Reading a helical binder against Prostate and testis expressed 4, one swap at a time

The surface the binder covers on Prostate and testis expressed 4 is mostly the face of a beta sheet. Phenylalanine, leucine and valine side chains make its middle greasy, acidic residues sit among them, and loops carrying a tryptophan and another phenylalanine border it. The binder is an 87-residue bundle of helices that meets this surface mainly with its first and fourth helices. Everything below is computed: a prediction model supplies both the structures and the verdicts, and no assay has tested either.

Target, Prostate and testis expressed 4: IRKMNTLLLVSFSLLYLKEVMGLKCNTCIYTEGWKCMAGRGTCIAKENELCSTTAYFRGDKHMYSTHMCKYKCREEESSKRGLLRVTLCCDRNFCNVF

Starting binder: GEEEEEEEVIQELFRLMYKIVFRVISGDPEEAKRILNEFLEKHDDEAVRRVARKFFREILSGGLSKEELFELMEEYIKELKEILKEQ

Co-folded model of the target and the binder:
Amino acid sequence: IRKMNTLLLVSFSLLYLKEVMGLKCNTCIYTEGWKCMAGRGTCIAKENELCSTTAYFRGDKHMYSTHMCKYKCREEESSKRGLLRVTLCCDRNFCNVF
Amino acid sequence: GEEEEEEEVIQELFRLMYKIVFRVISGDPEEAKRILNEFLEKHDDEAVRRVARKFFREILSGGLSKEELFELMEEYIKELKEILKEQ
């Protein structure tokens, strides 16, 4: 009964390990008003990918963001002609929230 | 001019708040605190510093949804704008 399930426990442990080995991230092609307007989904980060948000601002107004699994994600800021771009990276499941 | 300097400070506070919210939501409040401290080292204006600290304390008190956190960002930006206009 409980002891008979040793094979099931090993199988369940392997299934659990398989489940946690992949970093899961949010995807969204485009947000507006802090909500995903298109392409809402998930991705599993490949080798050398992290969860990523790239947000665009003009002044103190959020314009839109994109959310993805991003290869070699680096946090960065740039500002050009009043448009601010901020890229943020994180490594917990679904940490790149809208 | 002076208006341009105030606008840049407002934008810097907005960026700080966005990064802080992002780190808190992603489960890294210690990084959020480091980012706050870095901002405070750059800014001597007491009104700016007070708004930044108040924002940080409020979001760390917990119990806020993602939407509420972003709404707070906008409210604190309005507060700073009003304070700077009265100067």

In the starting model, the binder's helix 1 lays Tyr18 and Phe22 over the greasy strands, while its Arg15, Lys19 and Arg23 face the target's Glu77 and Glu75. From helix 4, Phe70 meets the target's Trp34 and Lys81 pairs with Asp60. This design is the first incumbent, and each mutant is compared with whichever design holds that place at the time.

Begin with Arg23 on helix 1, which forms a salt bridge with the target's Glu75 and a side-chain hydrogen bond to the backbone of Cys89. One mutant carries Arg23Met along with Glu67Lys on helix 4, where the glutamate has no steady contact. Would you rate the pair as positive, negative or null for affinity?

Negative, most likely, and by a wide margin in the prediction. The model no longer places the binder with confidence, so there are no new contacts to read. Methionine cannot offer Glu75 a positive charge, which may matter here, but the pair was tested together. The starting design stays.

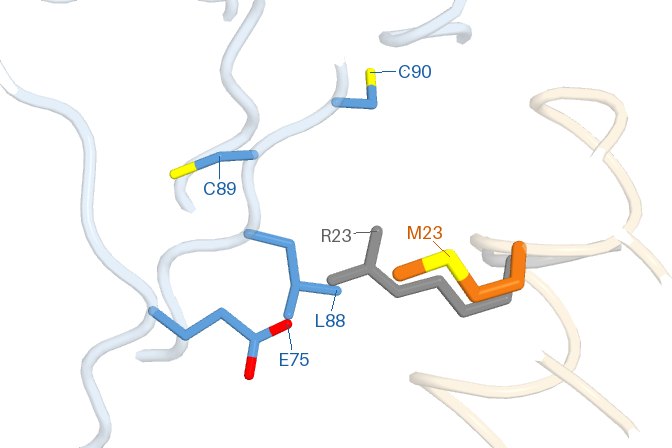
Close-up of Arg23Met, old side chain gray and new one orange, with the target's Glu75, Leu88, Cys89 and Cys90 in blue. The close-ups each come from a single predicted structure, whose polar contacts are dashed; the text counts only contacts that most of the models share.

Phe14, also on helix 1, rests on the target's Phe57 and Asp60. If Phe14Arg is introduced together with Glu74Tyr, at a helix 4 position without steady contact, does binding go down?

Yes, it is predicted to drop a long way, and the docked arrangement becomes uncertain. Arginine might have been hoped to pair with Asp60, yet it also puts a charge beside greasy Phe57, a plausible cost. The two swaps cannot be separated, and the incumbent is unchanged.

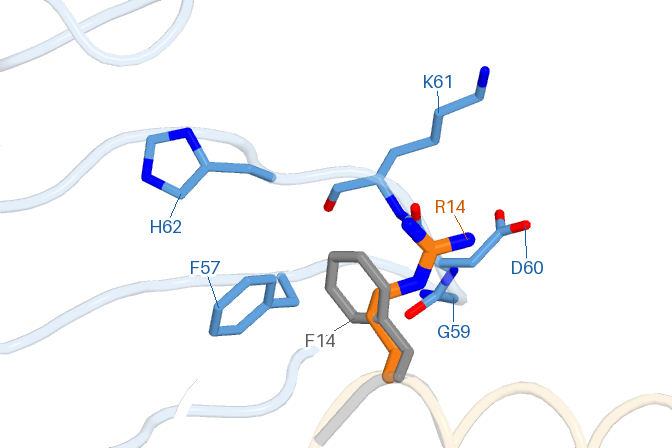
Close-up of Phe14Arg, laid onto the earlier design's pose, with the target's Phe57, Gly59, Asp60, Lys61 and His62.

Back at Arg23, with its salt bridge to Glu75 and its bond to the Cys89 backbone, consider Arg23Leu with nothing else altered. Is this mutant worth pursuing for binding?

No, it is expected to bind far worse. Again the model finds no placement it trusts. Since this swap stands alone, the loss belongs to position 23, and the likely reason is that leucine has neither the charge nor the polar groups of arginine. The incumbent remains.

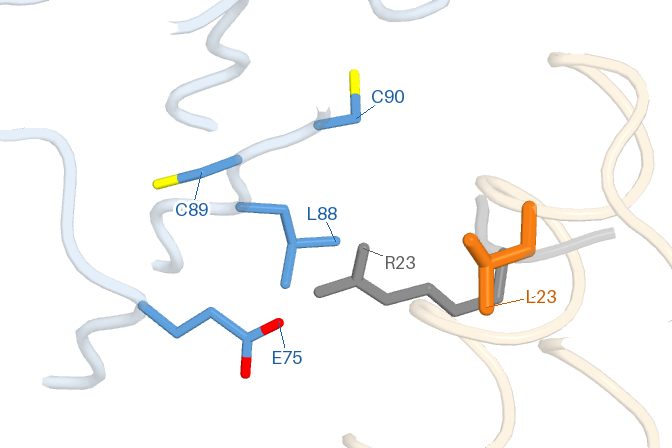
Close-up of Arg23Leu, with the target's Glu75, Leu88, Cys89 and Cys90.

Perhaps polarity alone would do. Arg23Gln, also a single swap, replaces the same two arginine contacts with a side chain that can hydrogen bond but has no charge. Is this mutant going to bind the target worse?

Yes, much worse, according to the prediction, and its position on the target is not settled either. Glutamine's failure suggests that the positive charge opposite Glu75 counts, not just the ability to hydrogen bond. The starting design is kept.

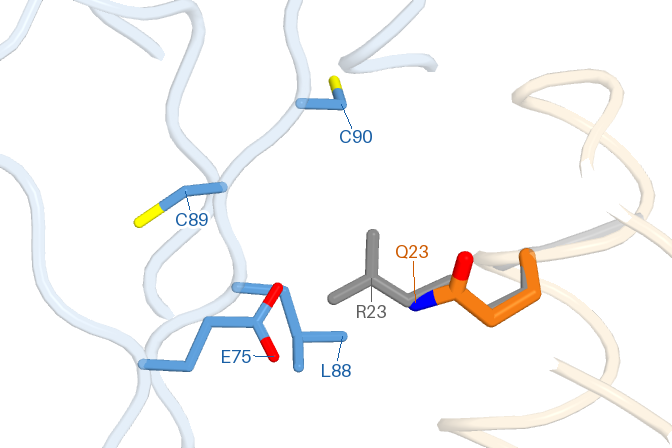
Close-up of Arg23Gln, laid onto the earlier design's pose, with the target's Glu75, Leu88, Cys89 and Cys90.

Next, two helix 1 swaps arrive together: Phe14Tyr, where the phenylalanine touches Phe57 and Asp60, and Arg23Ala, which removes the partner of Glu75. Claim: this mutant and the incumbent bind the target about equally. True or false?

False; the mutant is predicted to bind far worse, with no dependable interface to inspect. Alanine is small and uncharged, so losing the pairing with Glu75 is a reasonable suspect. That leaves tyrosine at position 14 without a fair test. Nothing is carried forward.

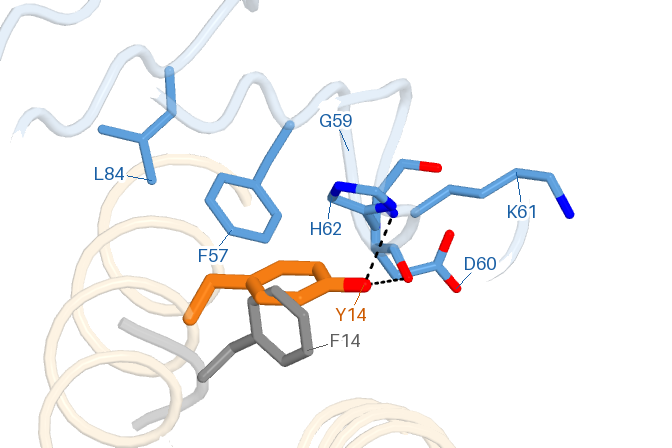
Close-up of Phe14Tyr, with the target's Phe57, Gly59, Asp60, Lys61, His62 and Leu84.

Suppose Arg23Ala were present with a different companion, Lys66Leu on helix 4, where the lysine lies against the target's Val97. Would this binder become a poorer binder of the target?

Yes, a much poorer one, by prediction, and the model cannot settle how it docks. The missing charge at position 23 fits the result once more. Leucine at 66 might suit greasy Val97, but this pairing cannot show it. The incumbent holds.

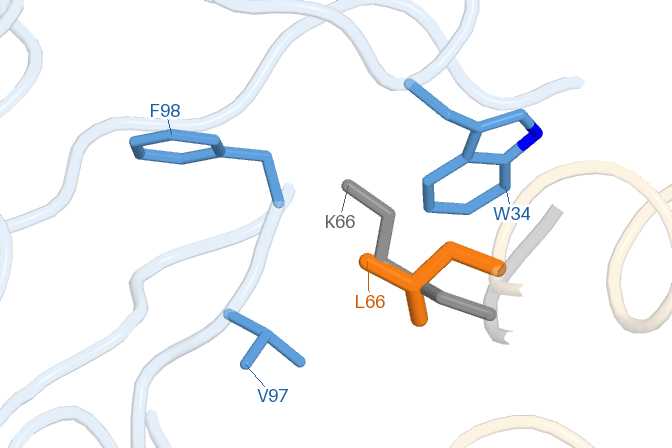
Close-up of Lys66Leu, laid onto the earlier design's pose, with the target's Trp34, Val97 and Phe98.

Now leave Arg23 in place and look at both sides of it on helix 1. Gln11His alters a residue that only grazes the target's Gly59, and Ile25Asn alters one that rests on Val97. How would you rate the pair for affinity: positive, negative or null?

Positive, most likely. His11 now hydrogen bonds to Ser79 and lies against Gly82 and Leu84, while Asn25 hardly meets Val97. A histidine that is both aromatic and polar could plausibly use such a mixed patch, though the pair shares the credit. This mutant becomes the incumbent.

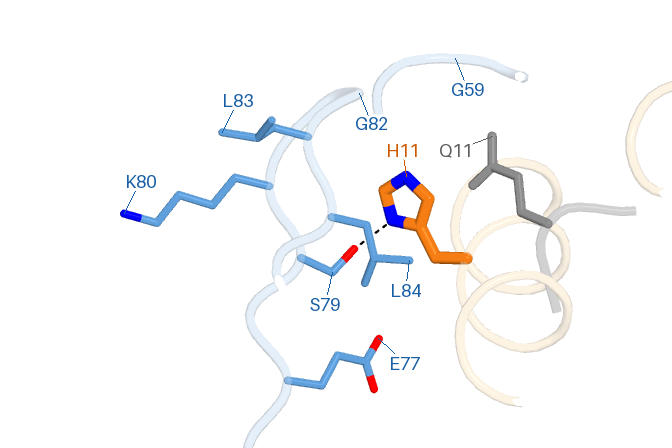
Close-up of Gln11His, with the target's Gly59, Glu77, Ser79, Lys80, Gly82, Leu83 and Leu84.

On the new incumbent, two isoleucines are trimmed. Ile10Ala is on helix 1, where the old side chain just grazes Gly59; Ile77Val is on helix 4, where it rests on Asp60. If both are introduced, does binding go down?

No, it is predicted to go up. Val77 keeps its contact with Asp60, Ala10 has no steady contact, and the whole binder shifts. His11 now meets Gly59 and Asp60, and Phe14 reaches His62. Less bulk may permit the closer fit, but which swap matters is unknown. Both are carried forward.

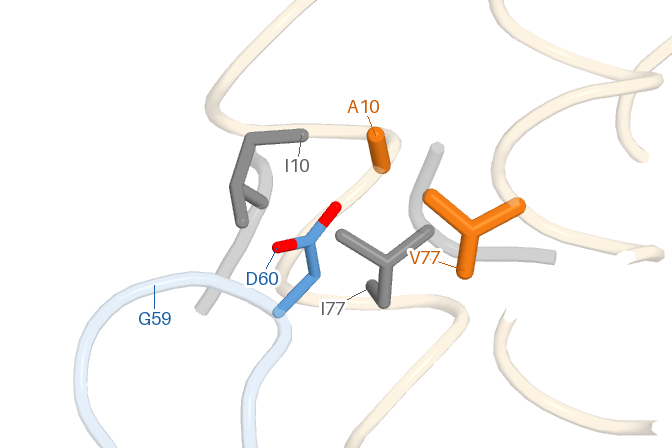
Close-up of Ile77Val and Ile10Ala, with the target's Gly59 and Asp60.

On helix 4, Phe70 lies against the target's Gly33, Trp34 and His62. Phe70Tyr keeps the ring and adds a hydroxyl. Is this mutant worth pursuing for binding?

No, it is predicted to bind worse. Tyr70 holds on to Trp34 but loses Gly33 and His62, and neighboring Leu69 lets go of Trp34. The added polar group may be unwelcome in this greasy contact. Phe70 stays.

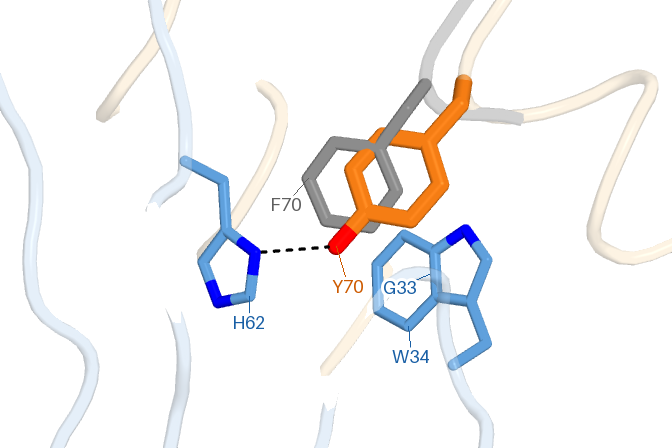
Close-up of Phe70Tyr, with the target's Gly33, Trp34 and His62.

Asp28 sits in the loop after helix 1 and just grazes the target's Arg92. Asp28Phe comes with Glu67Ala, at a helix 4 position with no steady contact. Is this mutant going to bind the target worse?

Yes, far worse, in the model's estimate. Both new residues do find partners, Phe28 on Arg92 and Ala67 on Trp34. Meanwhile His11 loses Asp60, Arg15 loses Phe57 and Tyr18 loses Trp34. The contacts do not explain why, or which swap is to blame. The incumbent stands.

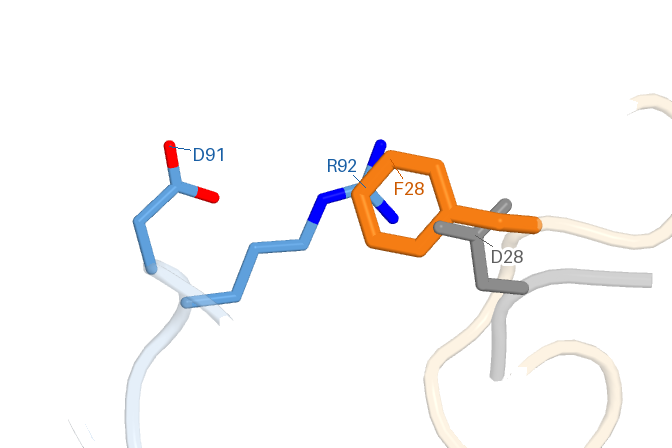
Close-up of Asp28Phe, with the target's Asp91 and Arg92.

Tyr18, in the middle of helix 1, touches Trp34, Ala55, Phe57, His62 and Leu88, and hydrogen bonds to Ser65. Claim: a mutant with Tyr18Val alone binds the target about as well as the incumbent. True or false?

False; it is predicted to bind far worse. Val18 reaches only Phe57 and Phe98, and Phe14 loses Lys61 and His62. Valine is probably too small to span what the tyrosine ring covered, and it has no hydroxyl for the hydrogen bond. Tyr18 is retained.

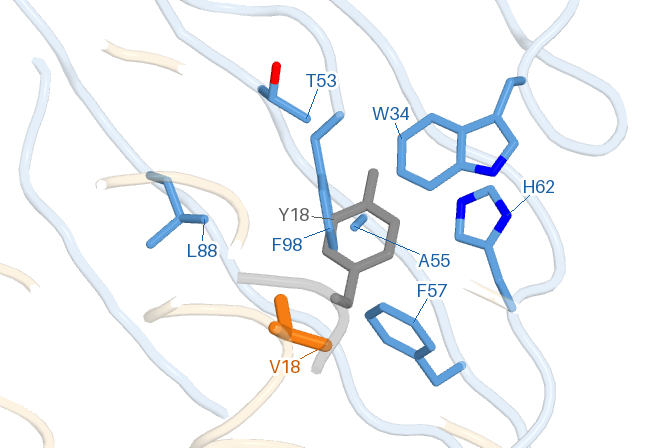
Close-up of Tyr18Val, with the target's Trp34, Thr53, Ala55, Phe57, His62, Leu88 and Phe98.

Arg23 still pairs with Glu75 and bonds to the Cys89 backbone in the improved design. Suppose Arg23Ile were present, with Glu67Lys on helix 4. Would this become a poorer binder of the target?

Yes, a poorer one, by prediction. This time the placement is readable: Ile23 has no steady contact, Lys67 lies on Trp34, and Lys19 turns from Glu77 to Glu75. That suggests a nearby lysine does not fully replace the lost arginine, though two swaps are involved. The incumbent is unchanged.

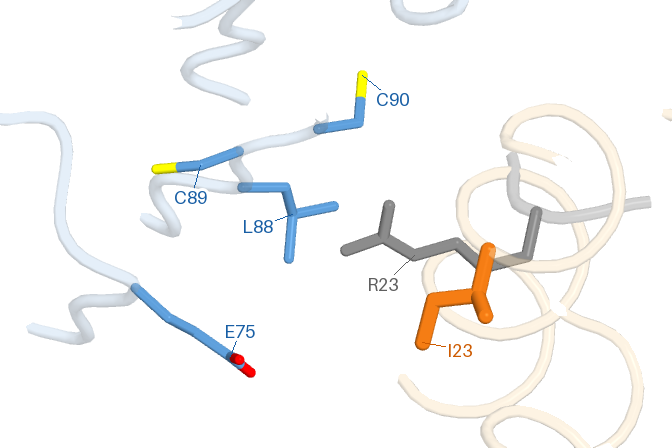
Close-up of Arg23Ile, with the target's Glu75, Leu88, Cys89 and Cys90.

Phe14 now touches Phe57, Asp60, Lys61 and His62. Phe14Met, made alone, exchanges the ring for a flexible greasy chain. Rate it: positive, negative or null for affinity?

Positive, most likely. Met14 keeps Phe57 and Asp60 and adds Leu84, giving up Lys61 and His62. Nearby, Ala10 meets Gly59 and Asp60, and His11 hydrogen bonds to the Gly59 backbone. A flexible side chain may simply fit better here. This mutant is the new incumbent.

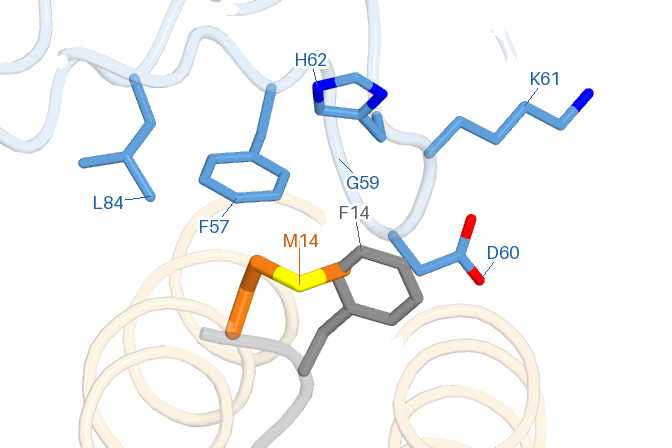
Close-up of Phe14Met, with the target's Phe57, Gly59, Asp60, Lys61, His62 and Leu84.

Phe22, farther along helix 1, rests on Leu88, Cys90 and Asn96. If Phe22His is introduced with Glu71Arg, on helix 4 where the glutamate grazes Gly33 and Trp34, does binding go down?

Yes, it is predicted to drop. His22 keeps Leu88 and Cys90 and gains a hydrogen bond to the Cys89 backbone, but loses Asn96. Arg71 touches nothing steadily, and Tyr18, Met73 and Glu74 all lose Trp34. Histidine's polarity may suit this greasy spot poorly, but the blame is shared. The incumbent remains.

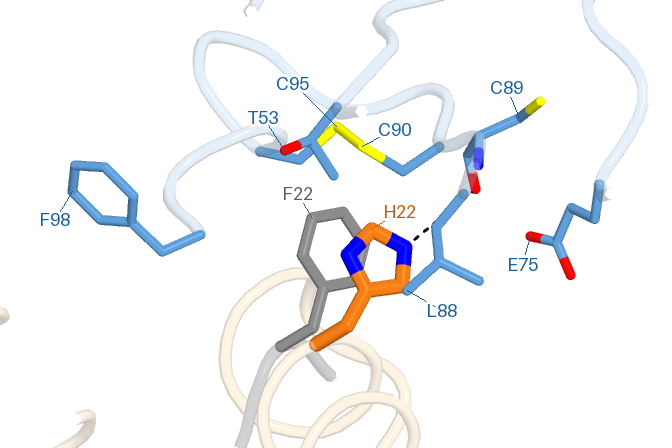
Close-up of Phe22His, with the target's Thr53, Glu75, Leu88, Cys89, Cys90, Cys95 and Phe98.

Arg15 on helix 1 makes a salt bridge with Glu77 and lies against Leu84. Arg15Val would end that pairing; with it comes Glu6Val, at a helix 1 position with no steady contact. Is this mutant worth pursuing for binding?

Yes, it is predicted to bind better. Val15 rests on Phe57, a greasy match that may repay the lost salt bridge, and Lys19 still pairs with Glu77. Val6 touches nothing steadily, yet its share cannot be ruled out. One blemish appears: Glu7 now sits near Asp60, like charge beside like. Both swaps are carried forward.

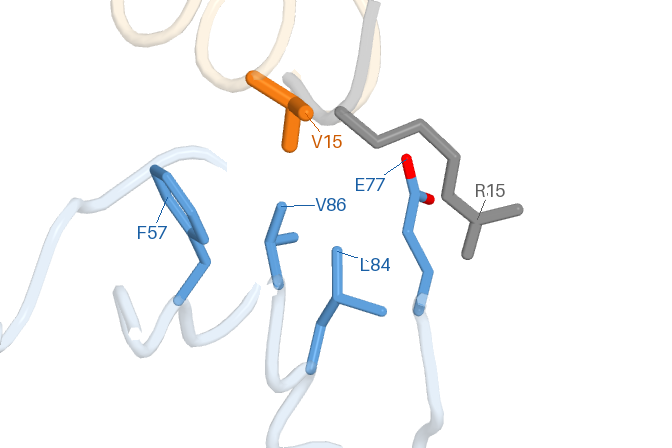
Close-up of Arg15Val, with the target's Phe57, Glu77, Leu84 and Val86.

Near the end of helix 1, Ser26 hydrogen bonds to Arg92 through its own backbone and lies against Cys95 and Val97. Ser26Ala is combined with Glu58Lys, on helix 3 and away from the target. Is this mutant going to bind the target worse?

No, about equally, by prediction. Ala26 touches Cys90 and Cys95, the bond to Arg92 is gone, and Lys58 remains without contact. The contacts do not explain why the loss costs so little. With no gain, the incumbent stays.

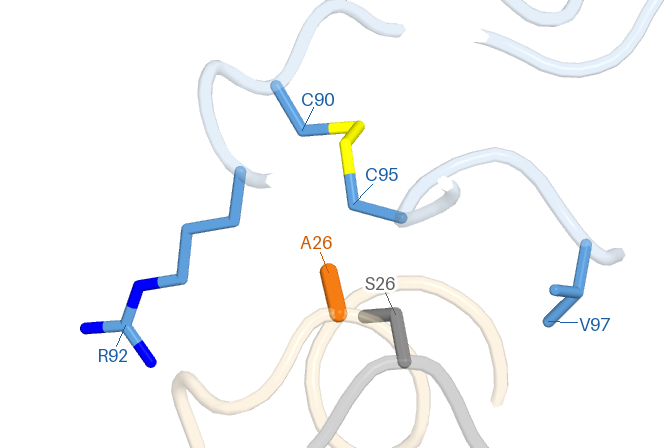
Close-up of Ser26Ala, with the target's Cys90, Arg92, Cys95 and Val97.

The overall best is therefore the mutant that brought in Glu6Val and Arg15Val, on top of Gln11His, Ile25Asn, Ile10Ala, Ile77Val and Phe14Met. It is predicted to bind far better than the starting design, with a confidently modelled interface.

Final binder: GEEEEVEEVAHELMVLMYKIVFRVNSGDPEEAKRILNEFLEKHDDEAVRRVARKFFREILSGGLSKEELFELMEEYVKELKEILKEQ

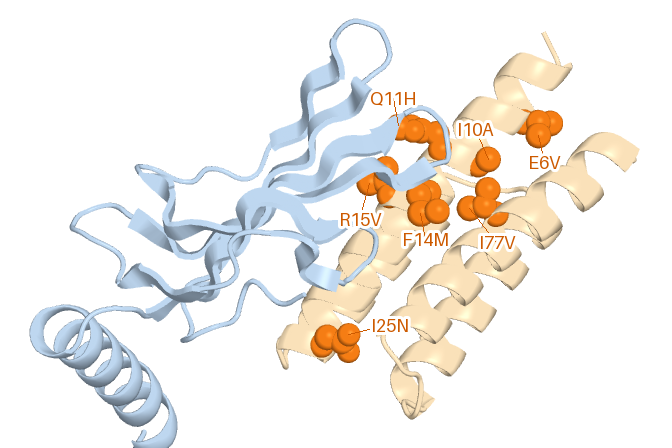
The whole final complex, target pale blue and binder pale orange, with side chains that differ from the start as orange spheres.

What, then, do the predictions favor against this target? Foremost, a positive charge at position 23, facing Glu75: every uncharged replacement is predicted to lose, including leucine and glutamine on their own. Position 18 favors a large aromatic side chain that can also hydrogen bond, and valine falls far short. Position 70 favors phenylalanine over tyrosine against Trp34. Position 14 favors flexible, greasy methionine over phenylalanine; arginine and tyrosine fared badly there, but only in company.

Other lessons are softer because swaps traveled together. Histidine at 11, valine at 15 and valine at 77 belong to improved designs, while phenylalanine at 22 looks preferable to histidine. Position 26 seems to tolerate serine or alanine. Lys81, paired with Asp60 in the final model, was never varied. What to avoid is clearest at the tested hot spots: removing the charge opposite Glu75, shrinking the aromatic at 18, or adding a polar group at 70. An acidic residue near Asp60, as Glu7 now is, also deserves a second look.